# Side-chain replacements in a nanobody against a DUF3577 protein

The target is a DUF3577 domain-containing protein from Gammaproteobacteria. Its site spans several strands and neighbouring loops, where charged side chains lie among aromatic and other nonpolar ones.

Target sequence: MSEKTYFNLYTSGLGYVNRVRTVTPKRGEPFLCCDIAALSGAADDVDYVRFDCKVTGSEARKLIARCEQAVNEKRKVLIHFRLGDLYVDMFTYSKGERKGETGVSLKARLLYIGLIKIDGEVVWQAGNQEAEAEADAA

Starting nanobody: EVQLVESGGGVVQPGRSLRLSCAASGFTIRNFTMHWVRQAPGKGLEWIGNINDEGTTYYNPSLKSLVTISRDDSTNTLYLQMNSLRAEDTAIYYCARQSFTSDEIDYWGKGTLVTVSS

A model of the two together, with the target as the first chain:
Amino acid sequence: MSEKTYFNLYTSGLGYVNRVRTVTPKRGEPFLCCDIAALSGAADDVDYVRFDCKVTGSEARKLIARCEQAVNEKRKVLIHFRLGDLYVDMFTYSKGERKGETGVSLKARLLYIGLIKIDGEVVWQAGNQEAEAEADAA
Amino acid sequence: EVQLVESGGGVVQPGRSLRLSCAASGFTIRNFTMHWVRQAPGKGLEWIGNINDEGTTYYNPSLKSLVTISRDDSTNTLYLQMNSLRAEDTAIYYCARQSFTSDEIDYWGKGTLVTVSS
Repeated sequence: MSEKTYFNLYTSGLGYVNRVRTVTPKRGEPFLCCDIAALSGAADDVDYVRFDCKVTGSEARKLIARCEQAVNEKRKVLIHFRLGDLYVDMFTYSKGERKGETGVSLKARLLYIGLIKIDGEVVWQAGNQEAEAEADAA
Repeated sequence: EVQLVESGGGVVQPGRSLRLSCAASGFTIRNFTMHWVRQAPGKGLEWIGNINDEGTTYYNPSLKSLVTISRDDSTNTLYLQMNSLRAEDTAIYYCARQSFTSDEIDYWGKGTLVTVSS
């Protein structure tokens, strides 16, 4: 089998994790999703860019699952993320004040997490995996 | 604009094989779970199978030996290979895209009619 060259496009940054959820399809295996509110702009005037993500990295799945309780408790879960396969999903609002308007959802795969802070405290960091893996008790 | 366009339908004799195509535009087919679904005259929808973003296929057990789902990422096209066609395989065949982050179908193709008849 010959190898092929692939061009990968990644999006990386810092962002808050929200809406951790397991999707259980009727046909197929369950998969994990979350929202990421990515920080953009000046530190004293931050904008947020929202991504609706499928969590596809094997380590990322473990880490996000571990954060679900903290997210449900409304704690601030901040991650350094790397996303792949970004695409724009356009839709029309079907109800409410925005009915008939075009909405946009940015969707991506969450591939990698380099750092997790919960309420300002570092709870996991890549490069310290031996210590963090021992602390990662499911 | 997301679009799904099926082709390859028509009249075919029993026992023959047929390959349906679903050309996708407005998105990268590899990134989604894609489904084939059919509807025979006067009946409800029957799920045939899917192929997920990792290339794993799942099939309706009653059709598993008769169908194969594949895709060609370079042409952004989904395929349904059907073998040993029977009269009960007469139906409109649809391709469908599963939402990236849910179990819902968010786009359907227009369908292509397959008629299995002598």

Numbering runs sequentially along each chain and follows no antibody scheme. All structures and binding outcomes here come from computation, and none has been measured.

## F32W and T101P

Q: The binder's F32, in CDR1, rests against target Y87. Its T101, in CDR3, touches target C33, D52 and C53 and hydrogen-bonds to D52 and K107. What happens with tryptophan at 32 and proline at 101?

A: Predicted binding is greatly reduced, and no reliable pose emerges. Losing the threonine hydroxyl may matter, but either replacement could be responsible.

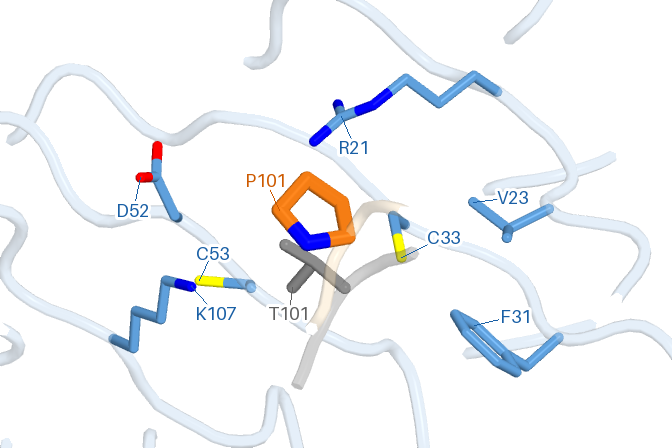
T101P near target C33, D52 and K107, with the old side chain gray, the new one orange and target residues blue. The close-ups each come from a single predicted structure, whose polar contacts are dashed; the text counts only contacts that most of the models share.

## R97Y

Q: In CDR3, R97 only grazes target D89. How does tyrosine fare there?

A: Computed binding goes down sharply, with no dependable placement of the nanobody. So faint a contact does not readily explain so large a loss.

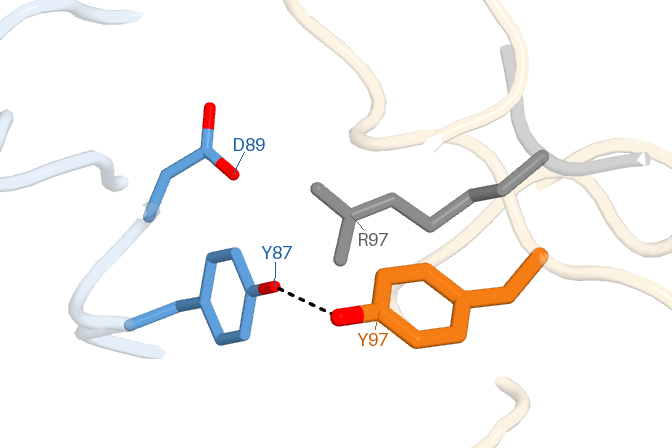
R97Y beside target Y87 and D89.

## T28L and Y58N

Q: T28 in CDR1 has no lasting target contact, while Y58 in CDR2 lies against target G28. What do leucine at 28 and asparagine at 58 do?

A: This mutant outperforms the start in silico, and both replacements are carried forward. L28 still has no steady partner, and N58 merely brushes target G28. A smaller polar residue may suit that loop, though neither replacement is tested alone.

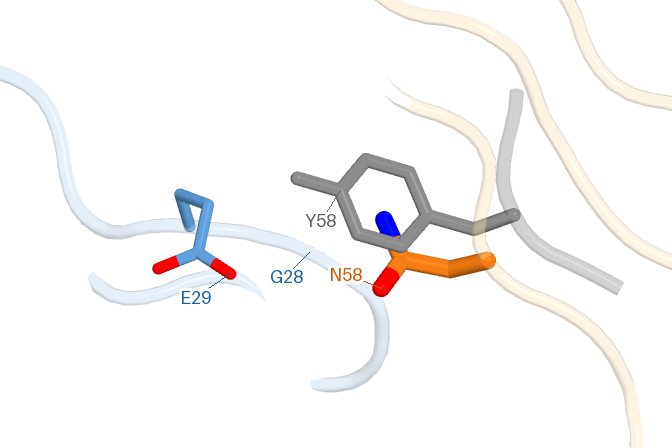
Y58N beside target G28 and E29.

## T101V

Q: The binder's T101 now touches target C33, D52, C53 and K54, and hydrogen-bonds to D52 and K107. What if it becomes valine?

A: Predicted binding is reduced. V101 sits against target C33, D52 and K107, and binder F100 gains contact with target K54, but both hydrogen bonds disappear. Valine has a methyl in place of threonine's hydroxyl, so that hydroxyl probably matters between these charged neighbours.

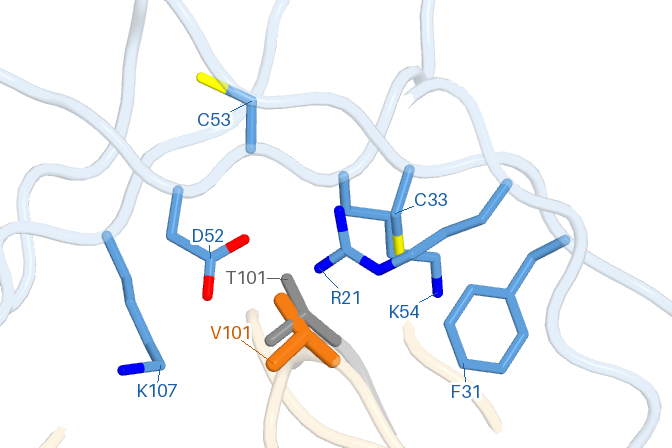
T101V among target C33, D52, K54 and K107.

## N31F and T57I

Q: N31 in CDR1 leans on target R109 and shares a backbone hydrogen bond with it. T57 in CDR2 has no steady contact. What follows from phenylalanine at 31 and isoleucine at 57?

A: The mutant underperforms badly in silico and finds no convincing pose. A bulky ring may crowd target R109, but the effect of T57I cannot be separated out.

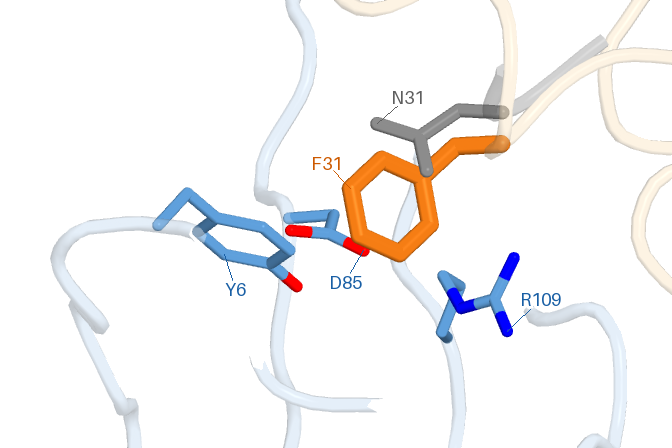
N31F near target Y6, D85 and R109.

## F32V and R97Y

Q: In the best design so far, F32 skims target R109 and R97 skims target Y87. How do valine at 32 and tyrosine at 97 compare?

A: Computed binding falls steeply, leaving the pose uncertain. R97Y alone does the same to the starting design, so this says little about valine.

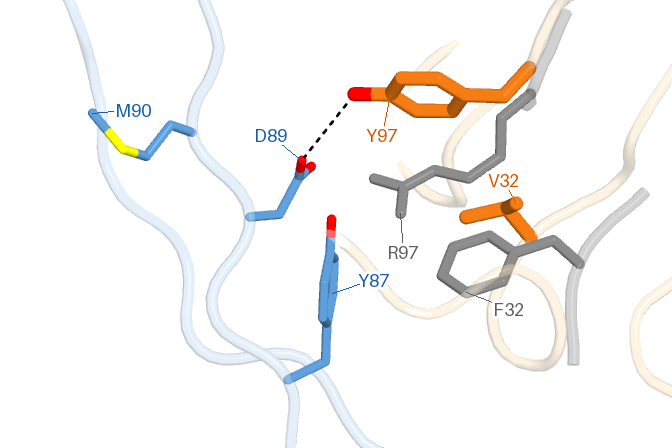
R97Y and F32V with target Y87, D89 and M90.

## R97K and D103M

Q: The binder's R97 lightly touches target Y87. D103, also in CDR3, meets target P25 and hydrogen-bonds to the K26 backbone. What about lysine at 97 and methionine at 103?

A: Predicted binding is much reduced, and no trustworthy complex results. Methionine is a poor substitute for aspartate as a hydrogen-bond acceptor, which could loosen the hold on this loop, although R97K may contribute.

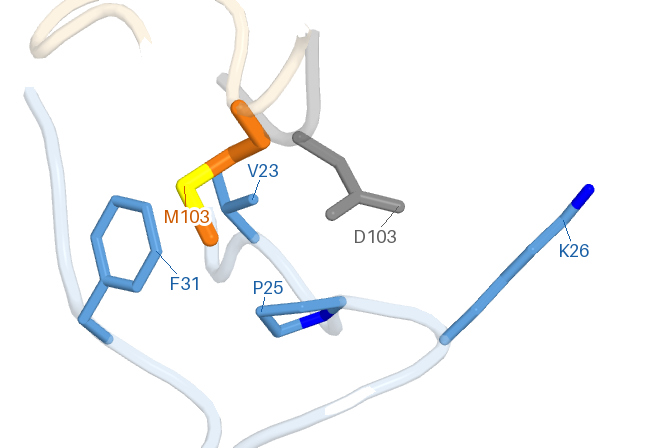
D103M laid onto the earlier design's pose, near target P25 and K26.

## T101I

Q: The binder's T101 hydrogen-bonds to target D52 and K107, next to C33. How does isoleucine do in its place?

A: It falls far below the best design so far in silico, without a reliable pose. Like valine it lacks the hydroxyl, and its extra carbon may add crowding.

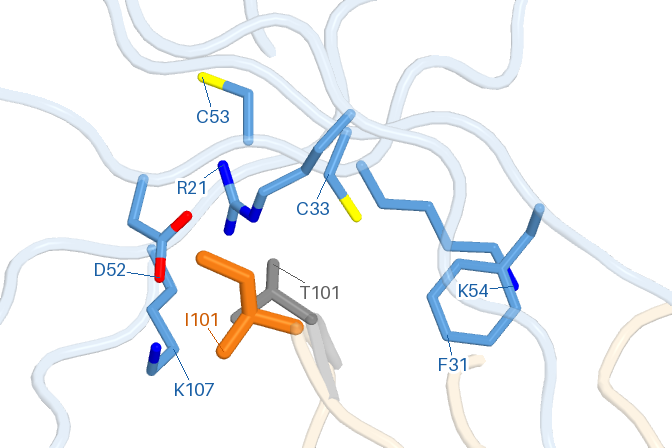
T101I laid onto the earlier design's pose, among target C33, D52 and K107.

## N31F and T101A

Q: The binder's N31 contacts target R109, and its T101 links target D52 and K107. What comes of phenylalanine at 31 with alanine at 101?

A: Computed binding goes far down, and the docking is unresolved. Alanine cannot make threonine's side-chain hydrogen bonds, a plausible cost, but the share due to N31F is unknown.

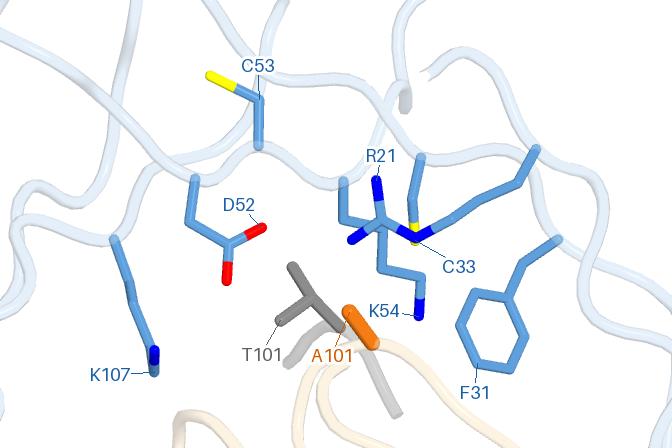
T101A among target C33, D52 and K107.

## N31P

Q: The binder's N31 meets target R109 through packing and a backbone hydrogen bond. What does proline do here?

A: Predicted binding is greatly improved, and N31P joins the best design so far. P31 nestles against target D85 and R109, without that hydrogen bond. The adjacent binder R30 gains a hydrogen bond to target N8 and a salt bridge with D85.

Proline restricts the backbone and may hold CDR1 in a shape that presents R30. This apparently outweighs R30 nearing the target's positive R109, and T101 losing touch with target C53.

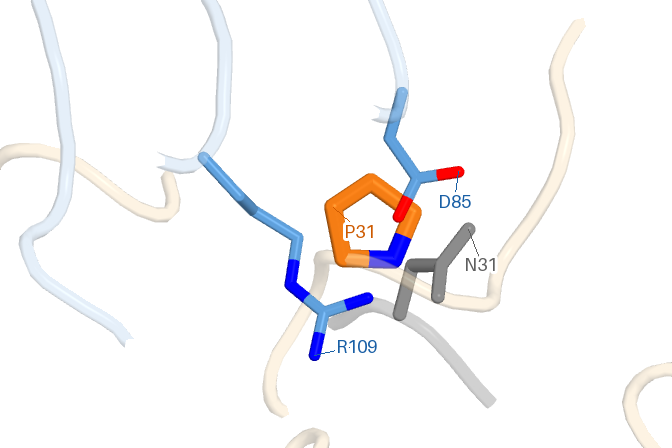
N31P beside target D85 and R109.

## P31R

Q: The binder's P31 rests on target D85 and R109. What if arginine takes over?

A: The mutant underperforms by a wide margin in silico. R31 forms a salt bridge with target D85 and a backbone hydrogen bond with R109, but binder R30 loses its bond to target N8 and moves away from R109. The loop shape set by proline seems worth more than another charge pair.

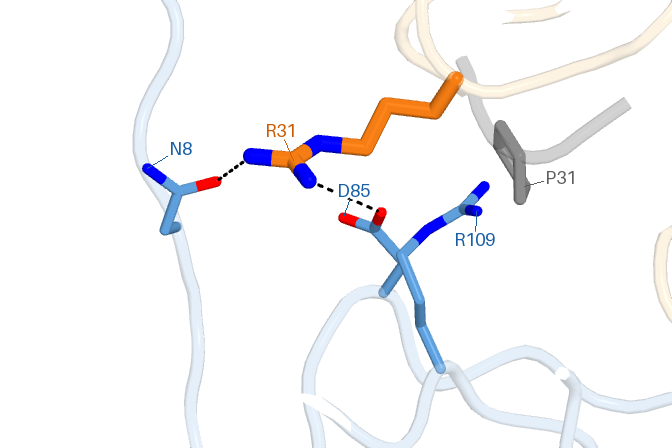
P31R near target N8, D85 and R109.

## T101R

Q: The binder's T101 touches target C33 and D52 and hydrogen-bonds to D52 and K107. How is arginine received?

A: Computed binding drops heavily. R101 makes salt bridges with target D35 and D52, and binder P31 and E54 gain contacts too. However, R101 also approaches the target's R19 and R21 and presses on K107. Repulsion and bulk probably outweigh the gains.

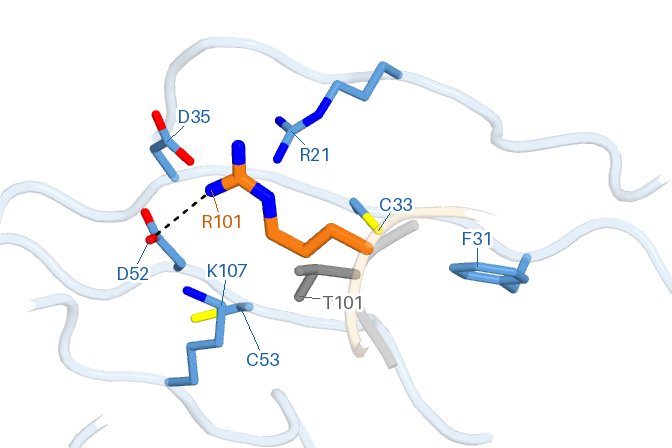
T101R among target R21, D35, D52 and K107.

## R30I

Q: In CDR1, R30 lies on target Y6, hydrogen-bonds to N8 and pairs with D85, while close to the like-charged R109. What does isoleucine change?

A: Predicted binding is sharply reduced. I30 makes only glancing contact with target Y6, D85 and R109. Removing the repulsion apparently cannot repay the loss of arginine's reach and polar bonds.

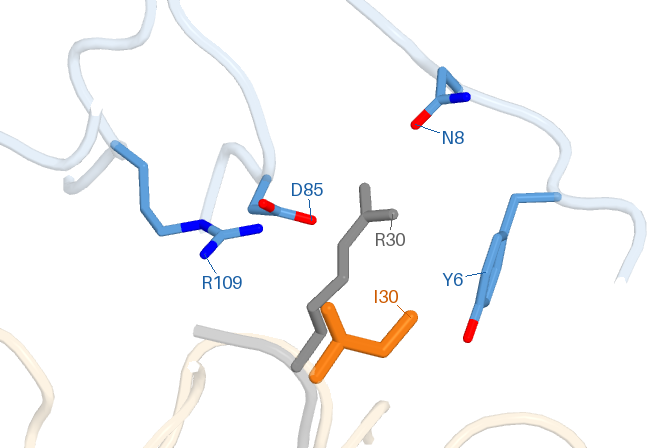
R30I near target Y6, N8, D85 and R109.

## R97Y alongside T28L, N31P and Y58N

Q: In the best design so far, R97 hydrogen-bonds to target Y87. What does tyrosine do in this setting?

A: Predicted binding is essentially unchanged, and R97 stays. Y97 also hydrogen-bonds to target Y87, while binder T101 gains a backbone hydrogen bond with target R21 and contact with C53. The same replacement is very costly in the starting design, so tolerance seems to depend on the rest of the interface.

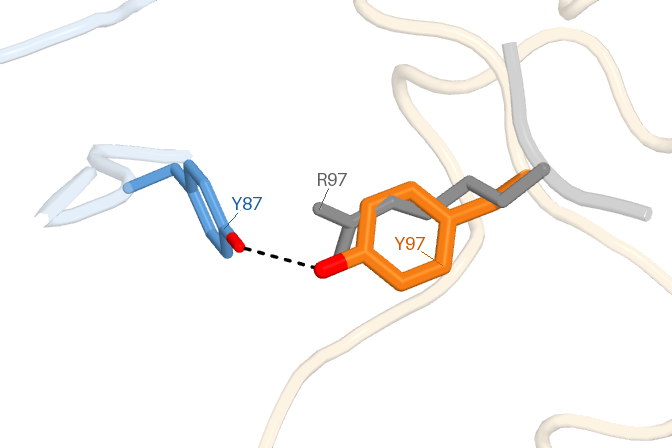
R97Y beside target Y87.

## F100L

Q: F100 in CDR3 sits against target K54, Y87, K107 and A108. How does leucine compare?

A: Computed binding goes up, and F100L is kept. L100 retains those partners, adds target R109 and makes a backbone hydrogen bond with Y87. Binder T101 regains target C53, though R97 loses its bond to target Y87 and binder D106 nears the like-charged target D89. Leucine may fit better than a flat ring among the hydrocarbon stems of lysine and arginine.

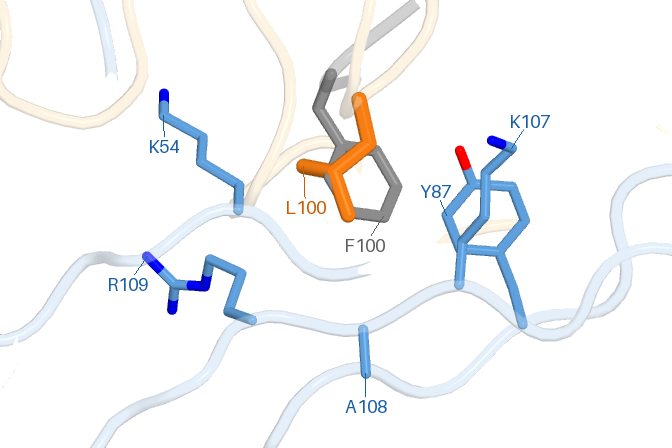
F100L among target K54, Y87, K107, A108 and R109.

## T28L, N31P, Y58N and F100L together

The best design overall carries these four replacements. It far outperforms the start in silico, and its interface is predicted with confidence.

Final sequence: EVQLVESGGGVVQPGRSLRLSCAASGFLIRPFTMHWVRQAPGKGLEWIGNINDEGTTNYNPSLKSLVTISRDDSTNTLYLQMNSLRAEDTAIYYCARQSLTSDEIDYWGKGTLVTVSS

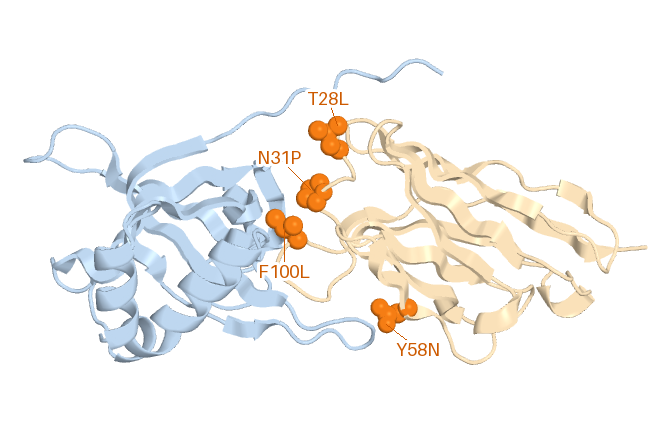
The final complex, with the target pale blue, the binder pale orange and side chains that differ from the start as orange spheres.

## What this target wants from a binder

In CDR1, the predictions favor arginine at 30, reaching target Y6, N8 and D85, with proline beside it at 31. In CDR3, they favor leucine over phenylalanine at 100, and threonine at 101, whose small size and hydroxyl appear to suit target D52 and K107.

The modelled interface also uses binder D103, W47, N50, T56 and N58 along the target loop from P25 to E29. Binder D53 pairs with target K54 and R109, and binder E54 with target R61. None of these supporting positions is tested alone.

The predictions argue against isoleucine at 30, arginine at 31, and valine, isoleucine or arginine at 101. They also discourage adding a salt bridge at the expense of existing hydrogen bonds, or assuming that a light contact, such as that of binder R97, marks a position free to change.